Engineer: The site on this arsenate reductase from Ignatzschineria is mostly polar loops and helices, rich in arginine and lysine. A nanobody has to displace water from those groups and offer them something in return. Here are the two chains.

Target: MIVYGIKNCDTMKKAFTWLDNHKIDYQFQDYRNPPLPAETLLELIDKIGLDQLVNKRSTSWRALSESEKKSVMERSEAVAILQAHPTLIKRPVVVTADQAFVGFSDALYSETFLK

Starting nanobody: QVQLVESGGGLVQPGGSLRLSCAASGFTLEEEIMNWVRQPPGKGLEWVSGIEADDDDATYADSVEGRFTIIRDNDKKMVYLQMTSLKTEDTAVYYCAREDLSKDSYDDSDFIVEGQGTQVTVSS

Where does the interface begin?

Analyst: All structures and binding effects here come from a prediction model, and none from a laboratory measurement. Numbering is sequential along each chain, not an antibody scheme. In the binder's first variable loop, CDR1, E31 lies against target N8, C9, D10 and K13. In CDR2, E52 pairs with target R91, and D54 and D55 with target R32. CDR3 reaches target R57, R62 and K90, while framework W47 rests on target T59 and R62.

Engineer: What does E99->W do, near the start of CDR3?

Analyst: Predicted affinity decreases sharply. The glutamate forms a hydrogen bond with target T59 and a salt bridge with target R62, whereas the mutant has no reliable binding pose. A neutral ring probably cannot replace a carboxylate facing arginine. The starting design remains the running best.

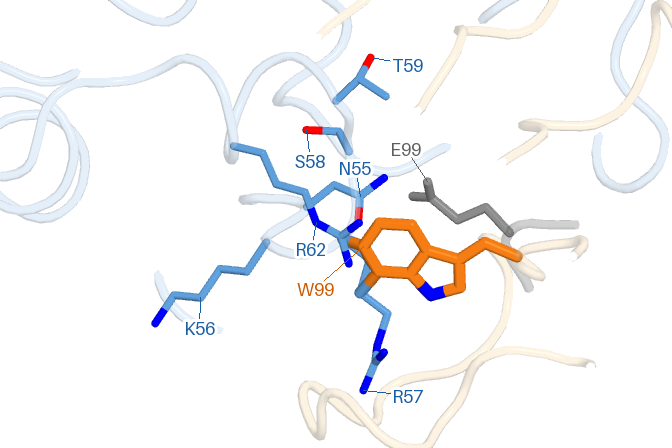
E99->W near target N55, K56, R57, S58, T59 and R62, with the old side chain gray, the new one orange and target residues blue. Dashes in these pictures mark polar contacts in a single prediction; the discussion ignores those that don't recur across predictions.

Engineer: And D56->G, in CDR2?

Analyst: The modelled interaction gets stronger, and this becomes the running best. Neither residue keeps contact with the target, so the effect may come from loop flexibility or less crowding of negative charges. Binder E99 gains a salt bridge to target R57, and W47 reaches target A63. Binder N35, D55 and Y106 lose contacts with target T59, R32 and K90, respectively.

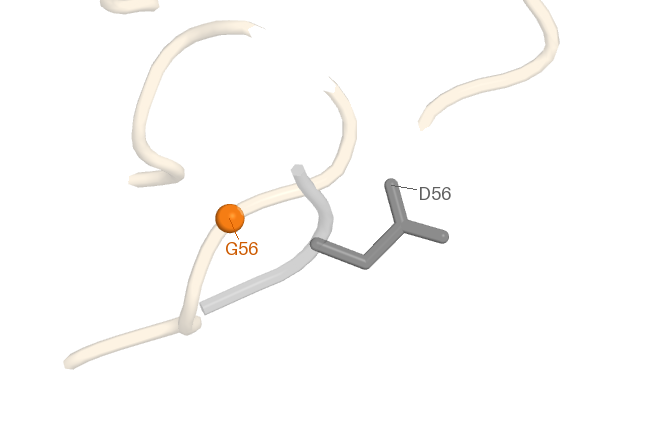
D56->G, with the old binder laid onto the new pose and no target residue near enough to draw.

Engineer: With G56 kept, what about A53->S in the same loop?

Analyst: It is predicted to be very harmful. The alanine only grazes target N8, R32 and R91, yet the serine mutant cannot be placed with confidence. Perhaps the added hydroxyl would be shielded from water without finding a partner.

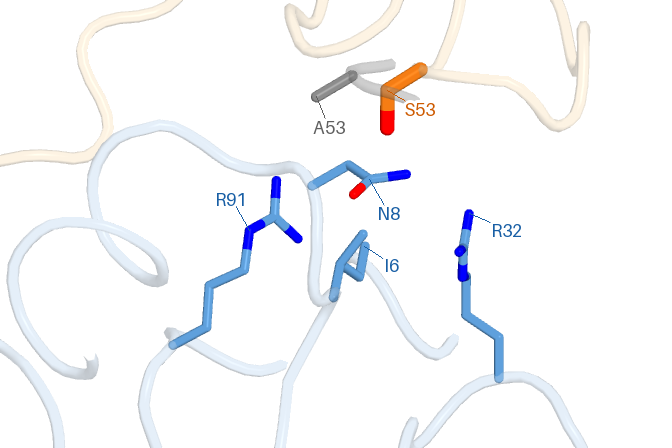
A53->S among target I6, N8, R32 and R91.

Engineer: How does L101->N fare in CDR3?

Analyst: Predicted affinity is about the same, so leucine stays. It brushes target T11, N55 and R91, while asparagine makes no lasting contact, and binder E99 loses its salt bridge to target R57. The hydrophobic side chain seems to contribute little here.

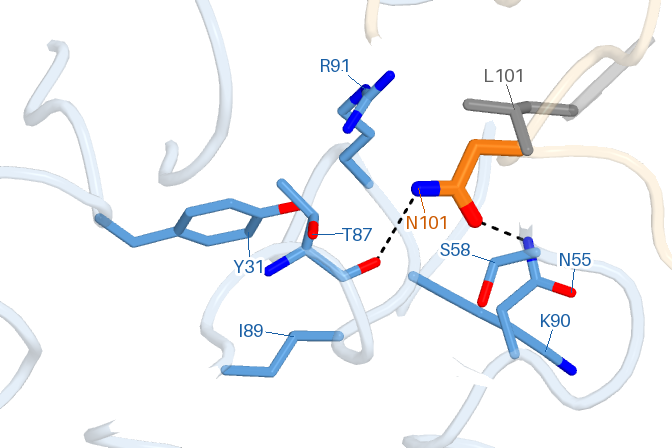
L101->N with target residues including N55, T87, K90 and R91.

Engineer: Farther along that loop, what about D107->Y?

Analyst: The predicted effect is neutral, and the change is not kept. Both side chains only skim target R57, so the ring apparently finds little to rest on. Binder E99 trades its contacts with target R57 for packing against target S58.

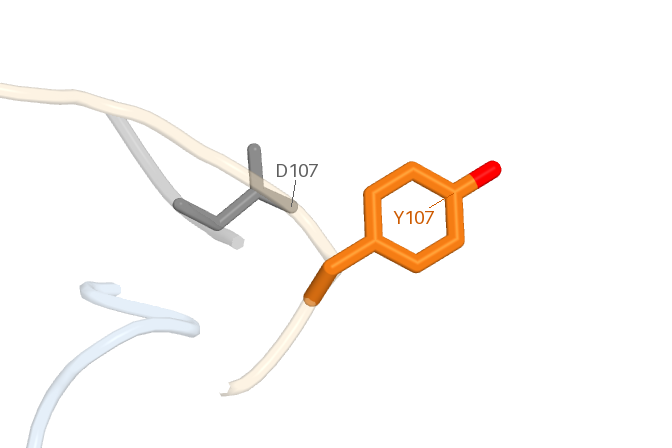
D107->Y, with the old binder superimposed on the new pose and no target residue within drawing range.

Engineer: What if K103->S removes a positive charge from CDR3?

Analyst: That is predicted to be harmless, without displacing the running best. Lysine lies against target R57, and serine against target G103. Binder E99 loses both salt bridges, possibly offset by its new packing on target S58 and that of binder Y106 on target K90.

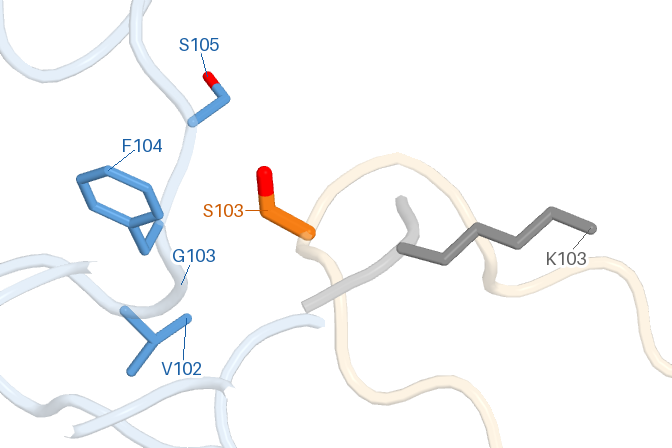
K103->S beside target V102, G103, F104 and S105, with the old binder laid onto the new pose.

Engineer: And adding an acid to CDR3 with S105->E?

Analyst: The modelled interaction hardly changes, so serine stays. It has no persistent contact at this stage, and glutamate only just reaches target R57. An opposite charge nearby seems to add little without a proper pairing.

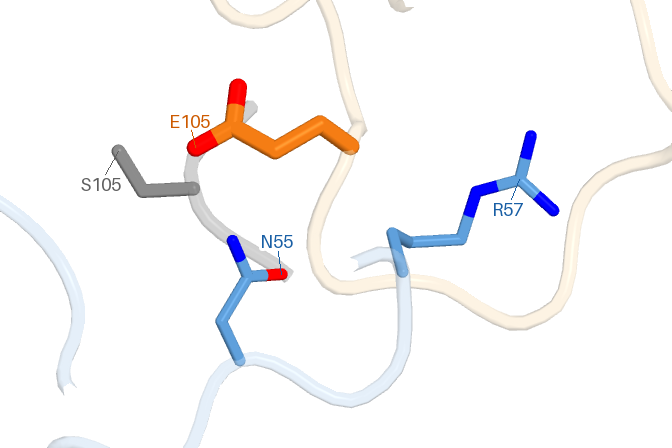
S105->E near target N55 and R57, with the old binder overlaid on the new pose.

Engineer: What about S105->T at the same position?

Analyst: Predicted affinity holds level, as does the running best. Threonine keeps the hydroxyl and adds a methyl group, giving a glancing contact with target R57. Binder Y106 regains target K90 without evident benefit.

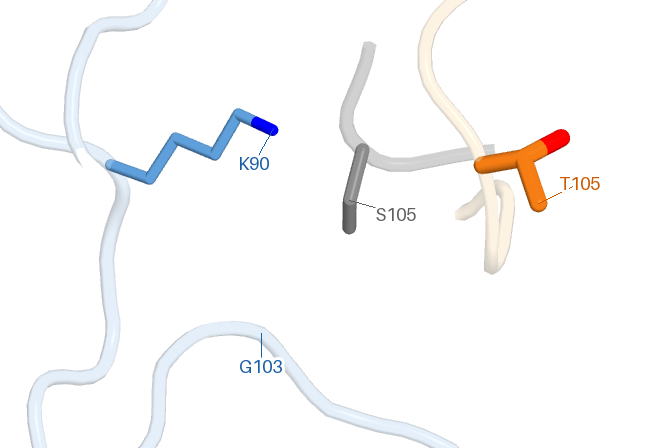
S105->T with target K90 and G103.

Engineer: Over in CDR1, what does E31->L do?

Analyst: Its predicted effect is neutral, and glutamate is retained. Leucine preserves the packing on target N8, C9, D10 and K13 and the backbone hydrogen bond to D10. It gives up the salt bridge to target K13 but also removes a negative charge beside target D10, and those effects may cancel.

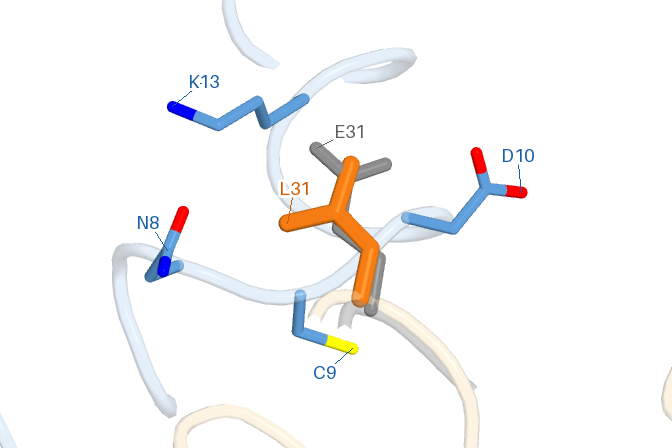
E31->L against target N8, C9, D10 and K13.

Engineer: How about E99->L?

Analyst: The modelled interaction gets much weaker. In the running best, glutamate bridges to target R57 and R62; with leucine, no dependable pose emerges. Since leucine and tryptophan differ in size yet fare alike, lost charge is the likelier cause.

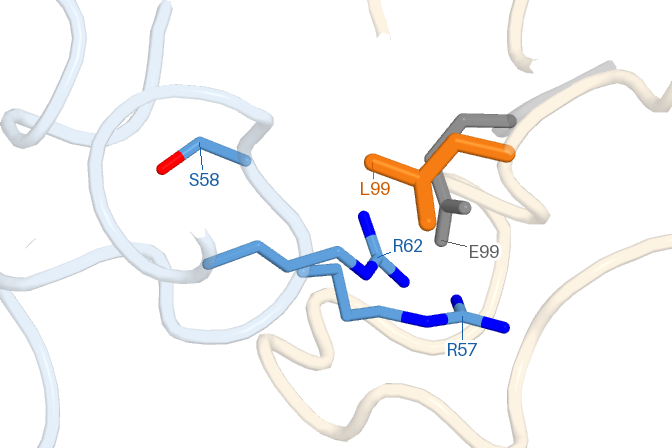
E99->L near target R57, S58 and R62, with the mutant laid onto the earlier design's pose.

Engineer: What comes of D107->S?

Analyst: It is predicted to be harmless, but is not carried forward. Serine, like aspartate, makes only marginal contact with target R57, and binder E99 loses its bridge to that arginine. Position 107 appears tolerant of both size and charge.

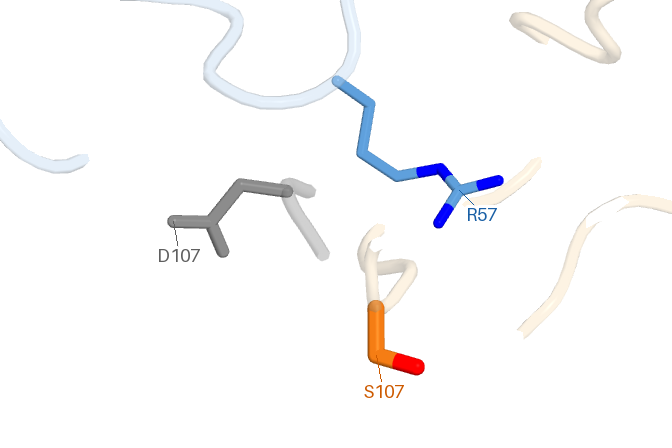
D107->S beside target R57, with the old binder laid onto the new pose.

Engineer: And L101->D?

Analyst: Predicted affinity is essentially unchanged, so leucine again stays. Its light contacts with target T11, N55 and R91 disappear, and aspartate finds no regular partner despite the basic surroundings. As with asparagine, little seems to depend on this side chain.

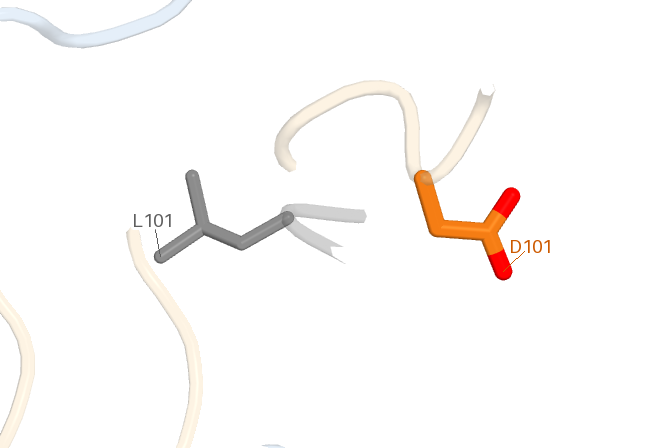
L101->D, with the old binder overlaid on the new pose and no target residue close enough to show.

Engineer: What happens with K103->W?

Analyst: The predicted effect is strongly negative. Lysine rests against target R57, but the tryptophan mutant has no convincing placement. Serine also removes the charge and is tolerated, which points to the bulky, rigid ring as the problem.

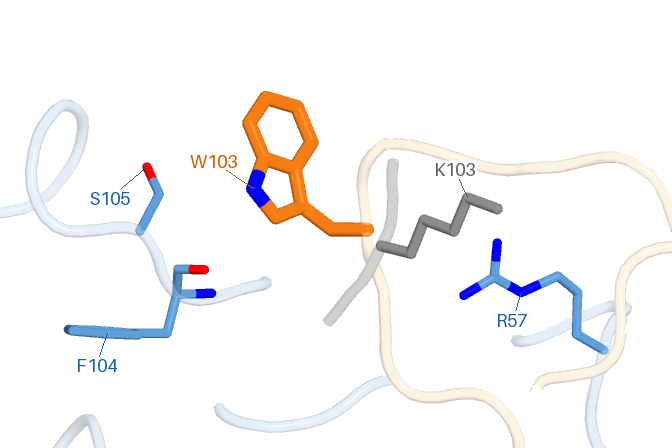
K103->W near target R57, F104 and S105.

Engineer: Back in CDR2, what about D54->N?

Analyst: Predicted affinity decreases greatly. Aspartate sits against target I6 and N8, hydrogen-bonds to N8 and pairs with target R32. Asparagine has nearly the same shape but leaves the pose uncertain, suggesting that the charge facing R32 is what matters.

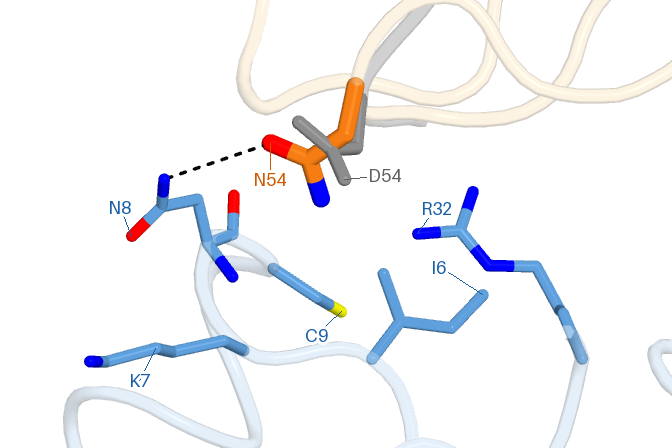
D54->N among target I6, K7, N8, C9 and R32.

Engineer: And reversing a CDR3 charge with D100->K?

Analyst: The modelled interaction gets far weaker. D100 has a backbone hydrogen bond with target R57, and the mutant yields no trustworthy pose. That contact alone does not explain the result; lysine may repel the arginine or reshape the loop.

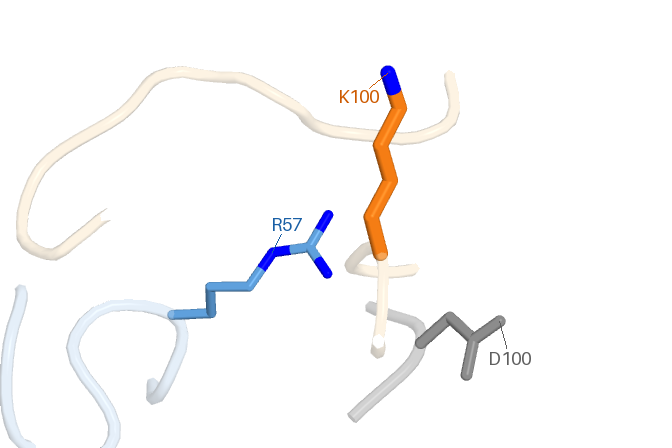
D100->K beside target R57, with the mutant superimposed on the earlier design's pose.

Engineer: What does E32->H do in CDR1?

Analyst: Predicted affinity increases greatly, making this the running best. Glutamate holds a negative charge close to target D10, whereas histidine packs against that aspartate. Replacing repulsion with contact is the likely gain. Binder A53 also settles against target C9, though binder E30 loses a hydrogen bond to target N8.

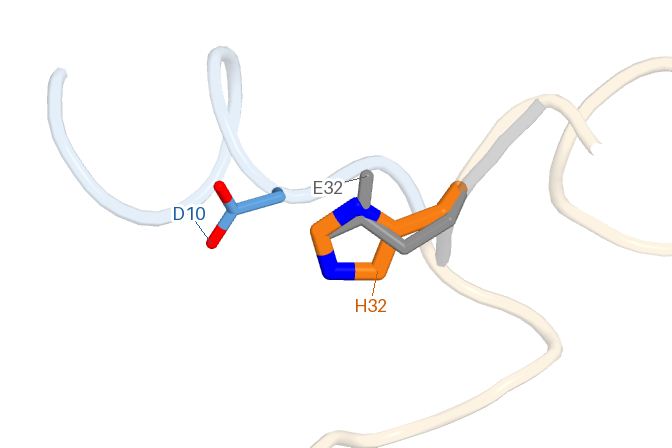
E32->H next to target D10.

Engineer: With G56 and H32 in place, how does E31->Q fare?

Analyst: The modelled interaction stays about as strong, so glutamate remains. Glutamine keeps the packing and backbone bond and adds a hydrogen bond to target N8, while shedding both the attraction to target K13 and the repulsion from target D10. As with leucine, fit seems to matter more than charge.

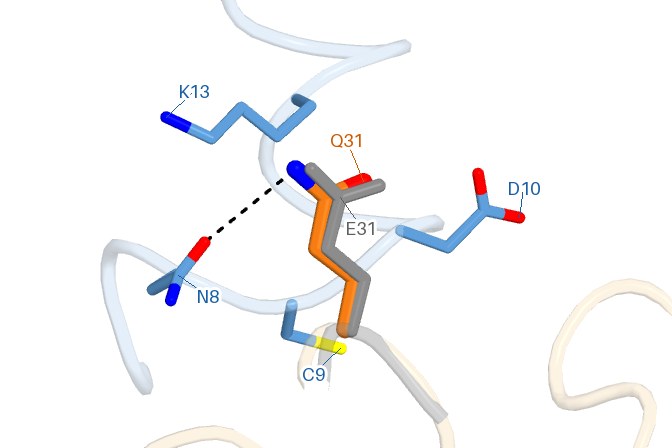
E31->Q against target N8, C9, D10 and K13.

Engineer: What about F111->L, toward the end of CDR3?

Analyst: It is predicted to be helpful and joins the running best. Phenylalanine lies against target R62, which leucine scarcely reaches. However, binder L101, K103 and Y106 gain packing on target R57, S105 and N55, respectively, so the smaller side chain may let the loop seat more closely.

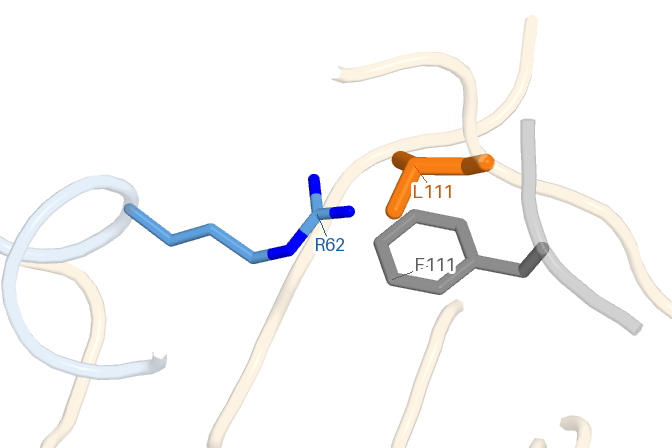
F111->L beside target R62.

Engineer: And binder T59->M, just after CDR2?

Analyst: The predicted effect is strongly negative, so threonine stays. It touches target T59 and A63 and hydrogen-bonds to the backbone of target T59. Methionine adds contact with target S60 but loses that bond. Binder L101, K103 and S105 also lose contacts, suggesting that the longer side chain disturbs the fit of CDR3.

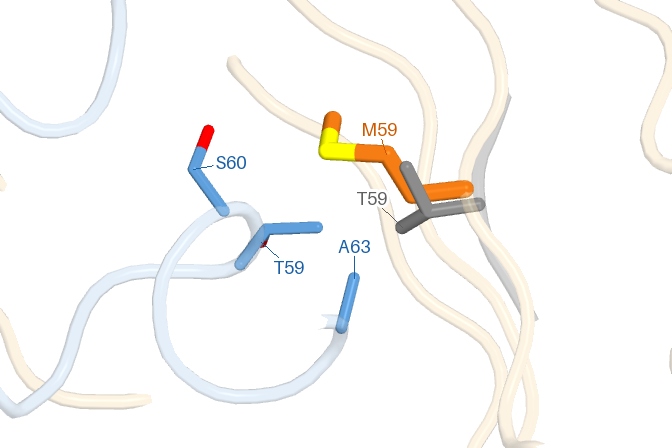
Binder T59->M against target T59, S60 and A63.

Engineer: Which design is best overall?

Analyst: The one carrying E32->H/D56->G/F111->L, whose modelled interaction is far stronger than at the start and whose interface is confidently predicted.

Its sequence is: QVQLVESGGGLVQPGGSLRLSCAASGFTLEEHIMNWVRQPPGKGLEWVSGIEADDGDATYADSVEGRFTIIRDNDKKMVYLQMTSLKTEDTAVYYCAREDLSKDSYDDSDLIVEGQGTQVTVSS

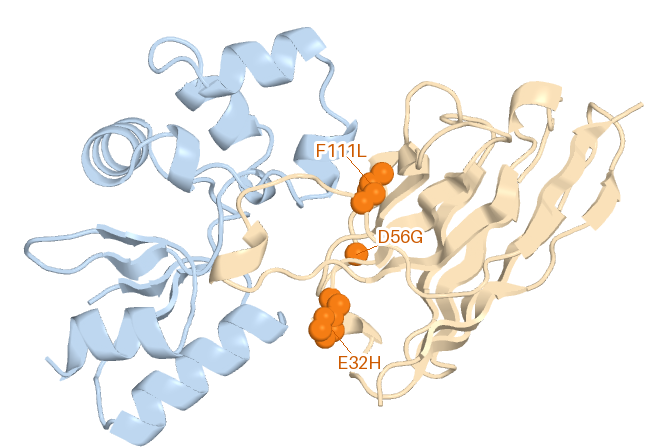
The whole final complex, with the target pale blue, the binder pale orange and side chains that differ from the start as orange spheres.

Engineer: So what does this target want from a binder?

Analyst: The predictions favor acids placed directly against its arginines: binder D54 at target R32, and binder E99 at target R57 and R62. In the final model, binder E52, D107 and D108 also pair with target R91, K90 and R57, respectively, although no mutant probes E52 or D108, and D107 is replaceable in an earlier design. Beside target D10 the preference turns against acid, with histidine favored at binder position 32.

They also favor modest side chains: alanine at binder 53, glycine at 56, a hydrogen-bonding threonine at 59 and leucine over phenylalanine at 111. Binder W47 and Y106 supply aromatic packing, while positions 31, 101 and 105 accept the alternatives tried. The changes to avoid, by these predictions, are neutralizing binder D54 or E99, putting lysine at 100, adding a hydroxyl at 53, and introducing methionine at 59 or tryptophan at 103.